The target was a bacterial PqqD family protein.

Target sequence: MAISFSSRVRVPRDILITKVGGESVILNLRSERYFGLDDTGTEMWAALSDSESIEAAYRELLQKYDVETDLLRRDLEALVEKLLEQGLIEISDE

Starting minibinder sequence: MLYPFRRSRAHEEFVEAFLREFREFSRGMSEEEREEFAERVQVVFERVVREAFPGPGDRAEIIEVLERIAEEADDEDVREFARSILRALR

Every structure and binding outcome described here was predicted by computation, and none was measured.

## Candidate 1: F5N and F25I

The binder replacements F5N, in a loop, and F25I, in helix 1, were predicted to be strongly deleterious. In the starting design, F5 had rested against target V25, Y34, F35 and G36, and F25 against target L16. The candidate could not be placed reliably on the target. A small, polar asparagine plausibly suited the first patch poorly, although the two replacements were not separated. The starting design remained the parent sequence.

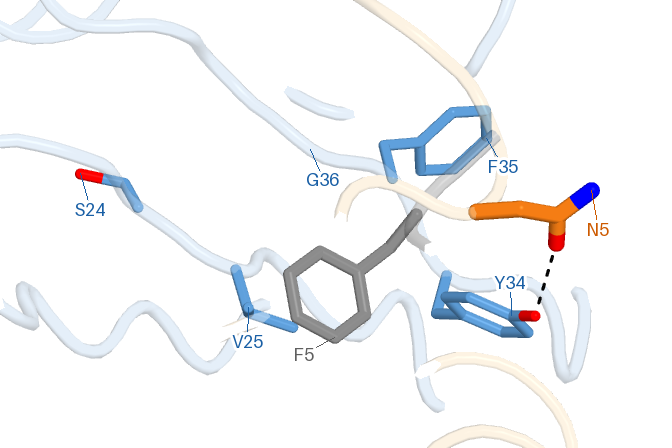
F5N beside target V25, Y34, F35 and G36, with the old side chain in gray, the new one in orange and target residues in blue. The close-ups each come from a single predicted structure, whose polar contacts are dashed; the description keeps to bonds found in a majority of the models.

## Candidate 2: Y3F and F25R

Combining Y3F in the binder's strand with F25R left predicted binding essentially unchanged. Without its hydroxyl, residue 3 lost a hydrogen bond to target E23. It also lost its backbone pairing with target G36 and only grazed G36 and L37. R25 still contacted target L16 and added hydrogen bonds to the backbone of R13 and I15, so gains and losses may have cancelled. Neither replacement was kept.

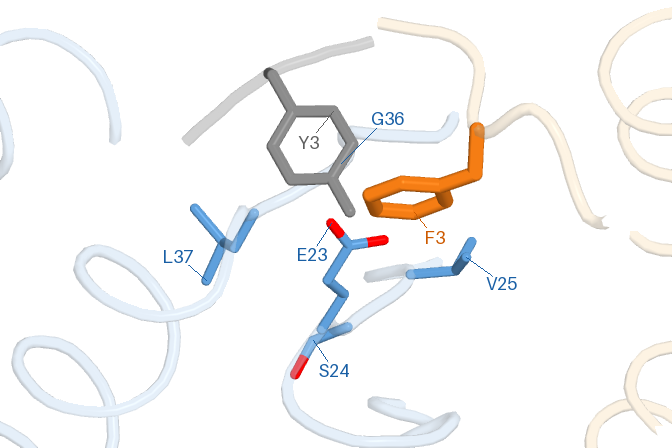
Y3F near target E23, G36 and L37, with the old binder overlaid on the new pose.

## Candidate 3: R7S and A17N

R7S in the loop and A17N in helix 1 were predicted to be neutral together. Both original residues had only skimmed the target. S7 made no lasting contact, while N17 hydrogen-bonded to the backbone of target K19 and binder F18 lost its contact with target T18. The exchange brought no net advantage, and the parent sequence stood.

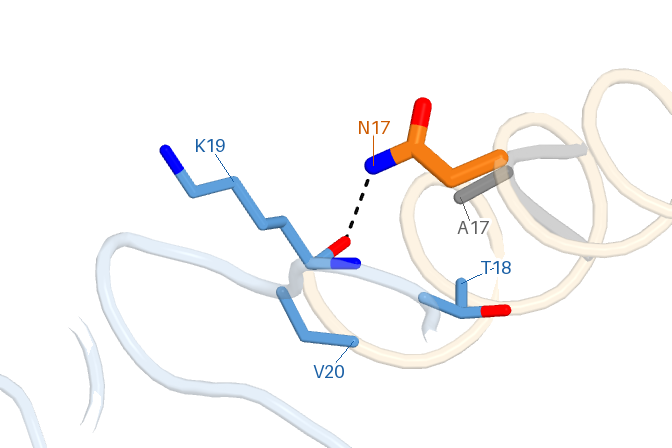
A17N alongside target T18, K19 and V20.

## Candidate 4: L2S and Y3R

With the strand replacements L2S and Y3R, the candidate scored about level with the parent sequence and was not adopted. L2 had nestled among target F35, L37, K82, L83 and L88, and Y3 had paired with target G36. Neither new residue held a stable contact, and binder M1 lost its hydrogen bonds to target D38. The contacts did not explain why such extensive losses cost so little.

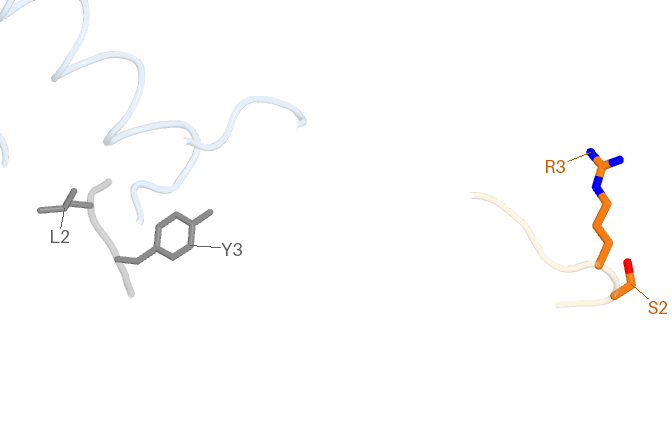
L2S and Y3R, with the old binder overlaid on the new pose and no target residue near enough to be drawn.

## Candidate 5: F18L and R47I

Predicted binding was reduced by F18L in helix 1 with R47I in helix 2, and both were dropped. F18 had covered target T18, V25 and L27, while R47 had lain against target Y34 and hydrogen-bonded to the backbone of E32. An isoleucine side chain cannot donate that bond, which may have contributed, but the candidate's placement was too uncertain to reveal new contacts.

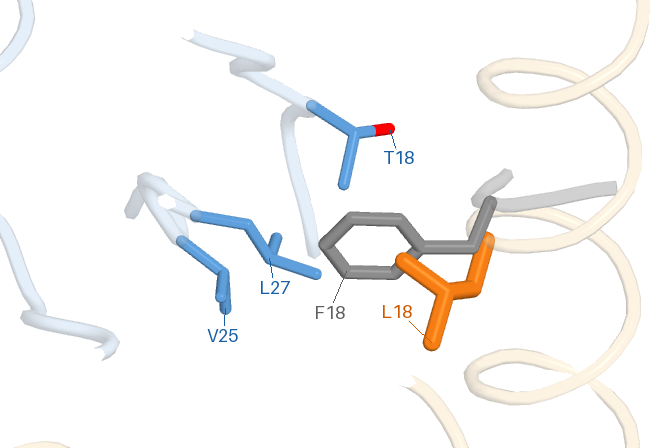
F18L with target T18, V25 and L27.

## Candidate 6: E21L and F25K

The helix 1 pair E21L and F25K outperformed the parent sequence in silico by a wide margin. L21 kept the glutamate's contacts with target L16 and T18 and also reached L27, while K25 stayed against target L16. Binder A17 and R20 gained hydrogen bonds to target T18 and K19, respectively, although binder E13 loosened from target V20 and G21. Better coverage of the target's leucines or a resettled helix may have helped, but neither replacement could be credited alone. Both entered the parent sequence.

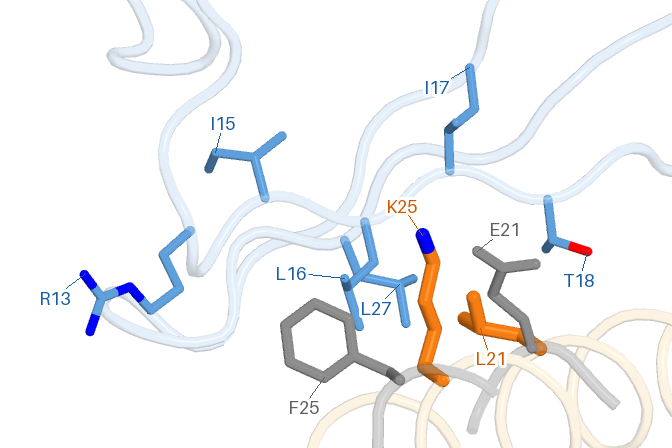
E21L and F25K near target I15, L16, I17, T18 and L27.

## Candidate 7: E13H and A52I

The modelled interface deteriorated sharply with E13H in helix 1 and A52I in helix 2. In the parent sequence, E13 had only brushed target V20 and G21, and A52 had just reached target Y34. No dependable binding arrangement emerged for the candidate. A branched isoleucine might have crowded that tyrosine, but such light contacts offered no firm explanation. The pair was discarded.

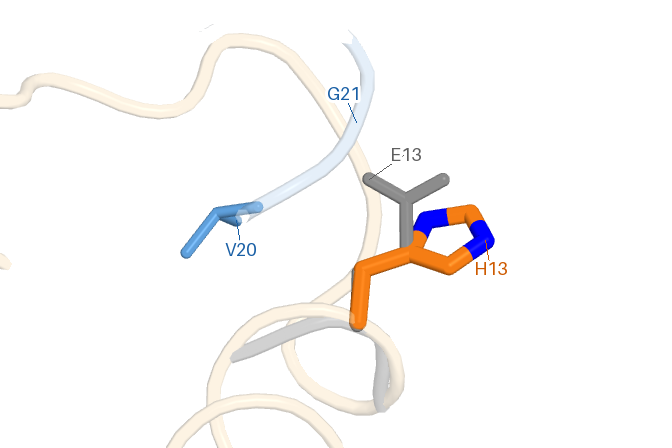
E13H near target V20 and G21, with the variant superimposed on the earlier design's pose.

## Candidate 8: M1H and F18V

M1H, at the start of the strand, and F18V made no appreciable difference to predicted binding. H1 preserved the backbone pairing with target D38, hydrogen-bonded to D38 and D75, and contacted T40 and G41. The smaller V18 lost touch with target L27, as did binder L21. New polar contacts at the terminus may have offset the thinner hydrophobic packing. The parent sequence was retained.

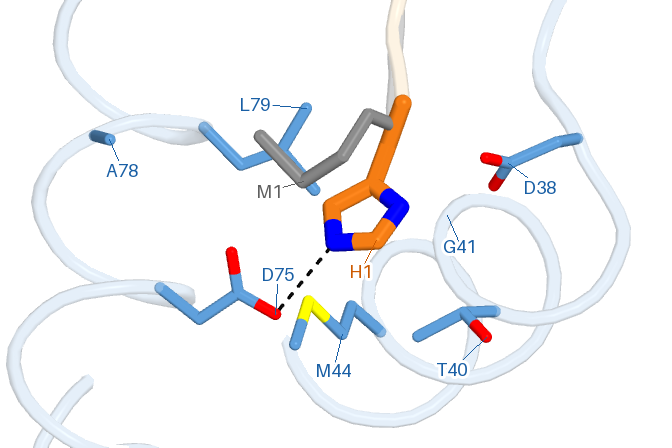
M1H among target D38, T40, G41, D75 and L79.

## Candidate 9: Y3R and A10G

Y3R together with the loop replacement A10G was predicted to be beneficial. R3 maintained the backbone pairing with target G36 and formed a salt bridge with E23. Residue 10 made no lasting contact before or after, but binder S8 gained a hydrogen bond to target E23, and binder R9 settled against target V20.

Charge complementarity and a more flexible loop were both plausible contributors. The same arginine had made no stable contact beside L2S in candidate 4, suggesting that its role depended on the surrounding sequence. Both replacements were carried forward.

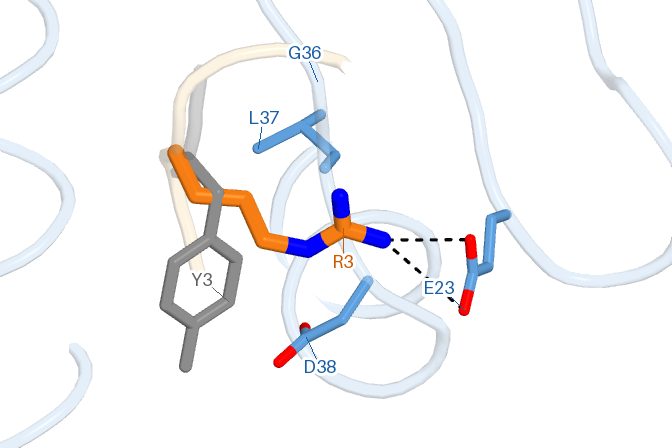
Y3R beside target E23, G36, L37 and D38.

## Candidate 10: R3H and L21D

The candidate carrying R3H and L21D scored below the parent sequence and was set aside. H3 remained paired with target G36 and lay along L37 and D38, but the salt bridge to E23 disappeared. D21 hydrogen-bonded to target T18 while giving up L16 and L27. The cost could have come from losing the positive charge, from placing a short carboxylate beside hydrophobic residues, or from both.

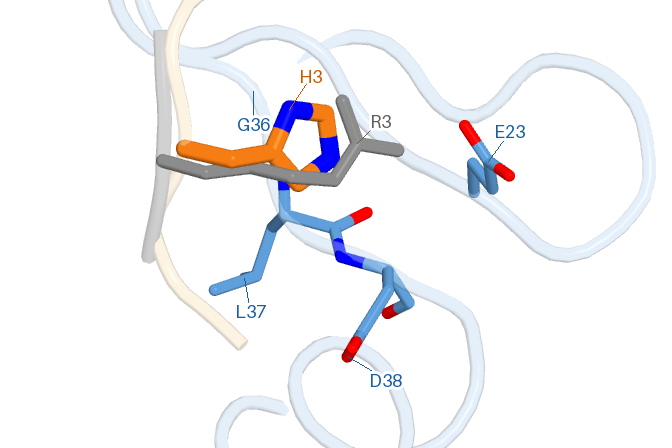
R3H with target E23, G36, L37 and D38.

## Candidate 11: F37Y and R87E

F37Y in helix 2 and R87E in helix 4 greatly reduced predicted binding. F37 had touched target L16 and L29, whereas Y37 reached only L29. The binder's loop contacts also shifted, and its A17 lost the hydrogen bond to target T18. The added hydroxyl may have been unwelcome among the leucines. Residue 87 had no stable target contact in either form, but its charge reversal could have acted indirectly. Neither replacement was kept.

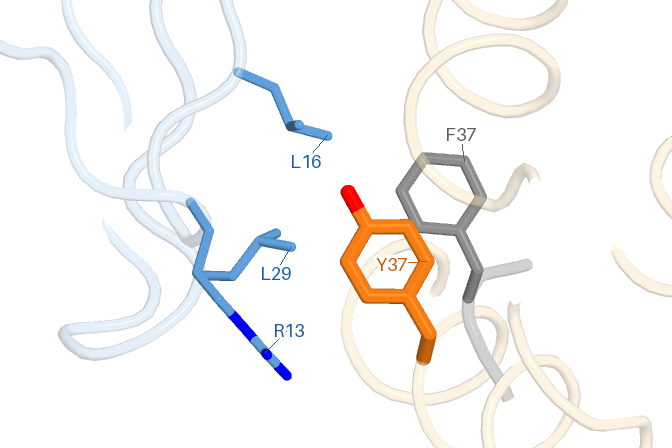
F37Y near target R13, L16 and L29.

## Candidate 12: R3E and F5D

With R3E and F5D, the candidate underperformed heavily in silico, leaving the parent sequence in place. E3 kept the backbone pairing with target G36 but lost the salt bridge to E23. D5 retained none of the phenylalanine's packing against target V25, Y34 and G36. Repulsion near the target's acidic residues and loss of the ring were both likely costs, the latter consistent with candidate 1.

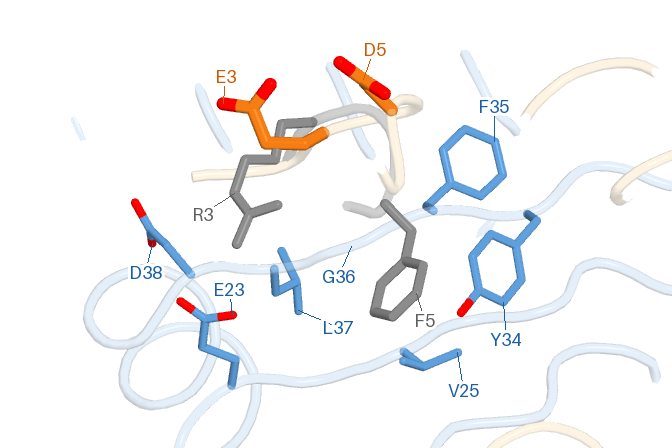
R3E and F5D with target E23, V25, Y34, G36 and D38.

## Candidate 13: F5Y and F37M

F5Y and F37M were predicted to be deleterious as a pair and were not retained. Y5 preserved the contacts with target V25, Y34 and G36, but M37 left target L16 and barely reached L29. This pointed toward a flexible methionine filling the space less well than a ring, though a penalty for the hydroxyl of Y5 could not be excluded.

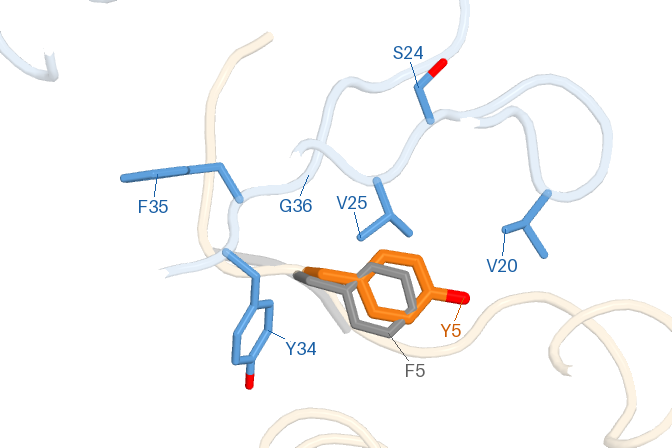
F5Y beside target V20, V25, Y34 and G36.

## Candidate 14: M1R and F14A

Pairing M1R with F14A in helix 1 gave a candidate that scored far below the parent sequence. R1 retained the hydrogen bonds to target D38 but lost the methionine's contact with L79. F14 had only grazed target V20, and A14 held no contact. Binder A17 also lost its bond to target T18. These modest changes did not fully explain the drop, and removing the ring may have disturbed the binder's own packing. Both replacements were discarded.

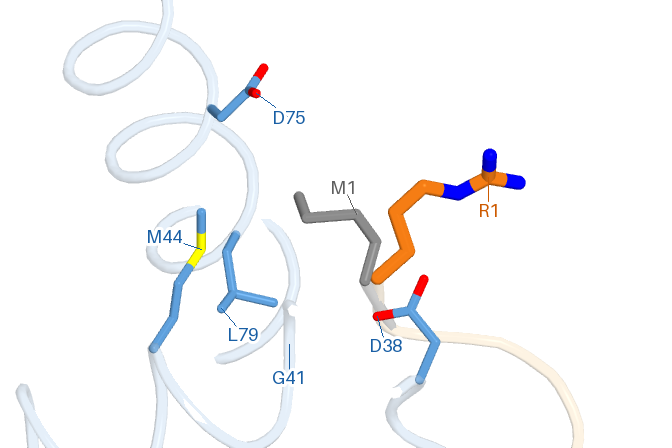
M1R near target D38, M44, D75 and L79.

## Candidate 15: R20K and E51R

Predicted binding fell steeply with R20K in helix 1 and E51R in helix 2, so the parent sequence stood. R20 had hydrogen-bonded to the backbone of target K19, and E51 had both leaned on and hydrogen-bonded to target Y34. A shorter lysine or the reversed charge might have disrupted these interactions, but the modelled complex was too uncertain to tell.

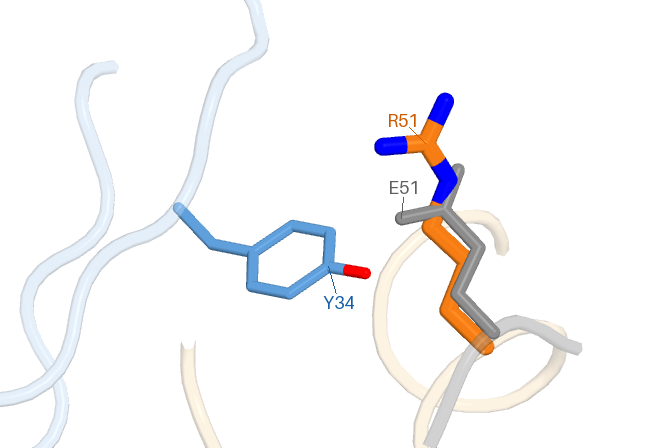
E51R next to target Y34.

## Candidate 16: A17G and F18V

The modelled interface improved with the neighbouring replacements A17G and F18V. G17 lost the alanine's backbone hydrogen bond to target T18 and only skimmed that residue, while V18 kept contact with target L27. The gains lay in the loop, where binder F5 and R7 met target V20 and R7 formed a salt bridge with target E23, taking over from binder S8 and R9.

Smaller side chains may have let the helix and loop settle differently. F18V had been part of a neutral pair in candidate 8, so valine alone could not be credited. Both replacements joined the parent sequence.

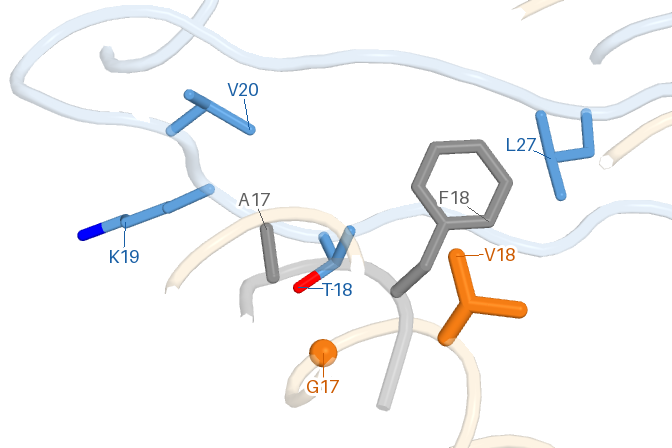
A17G and F18V alongside target T18, K19, V20 and L27.

## Candidate 17: R9E and L21E

The loop replacement R9E, combined with L21E, was predicted to be neutral and was not adopted. Residue 9 only brushed target V20 in either form. E21 lost target T18 but still lay against L16 and I17, adding a hydrogen bond to the I17 backbone. Binder K25 gained a bond to the backbone of target I15, while binder R3 lost a salt bridge with target D38. Glutamate, being longer than aspartate, apparently preserved enough packing to stand in for leucine here.

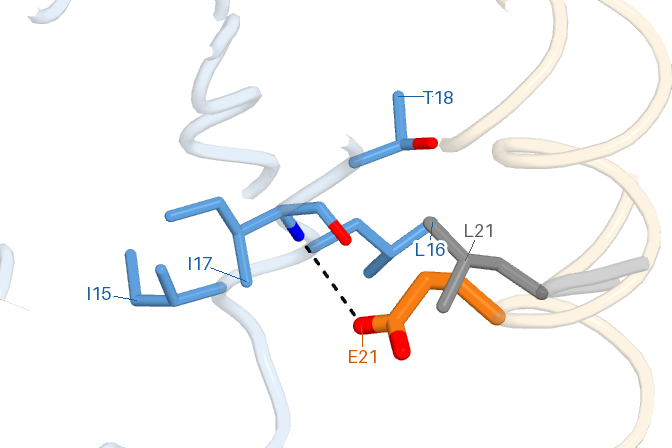
L21E with target I15, L16, I17 and T18.

## Final design and what the predictions favored

Candidate 16 was the best overall and scored far above the starting design, with a confidently predicted interface. It carried Y3R, A10G, A17G, F18V, E21L and F25K.

Final sequence: MLRPFRRSRGHEEFVEGVLRLFREKSRGMSEEEREEFAERVQVVFERVVREAFPGPGDRAEIIEVLERIAEEADDEDVREFARSILRALR

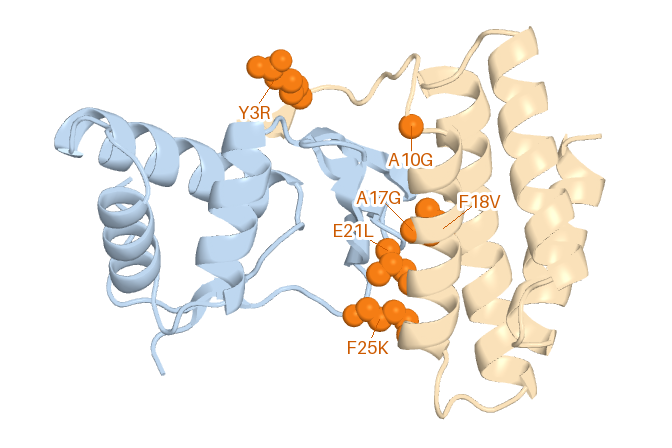
The whole final complex, with the target in pale blue, the binder in pale orange and side chains that differ from the start as orange spheres.

Because replacements always came in pairs, preferences at single positions remained inferences. Along the binder's strand, the predictions favored backbone pairing with target G36 and D38, with M1 against target L79 and L2 in the patch around target F35 and L83. Even so, histidine at position 1 and serine at position 2 each appeared in neutral candidates. Positive charge suited the nearby acidic surface: in the final model, binder R3 paired with target D38 and binder R7 with target E23.

Hydrophobic packing carried much of the remaining interface. The predictions favored phenylalanine at binder position 5, over target V25 and Y34, and at position 37, beside target L29. In helix 1, they favored small residues at 17 and 18 in combination, and side chains at 21 and 25 long enough to reach target L16, such as leucine and lysine. In helix 2, binder V41, V44 and V48 together covered target L27, L29 and Y34, while binder R47 and E51 supplied hydrogen bonds to target E32 and Y34.

The predictions argued against small polar residues at binder position 5, an acid at 3, aspartate at 21, and tyrosine or methionine at 37. They also favored leaving binder E13, F14, R20, R47, E51 and A52 in place and avoiding arginine at position 1, since each of those changes belonged to a pair that reduced predicted binding.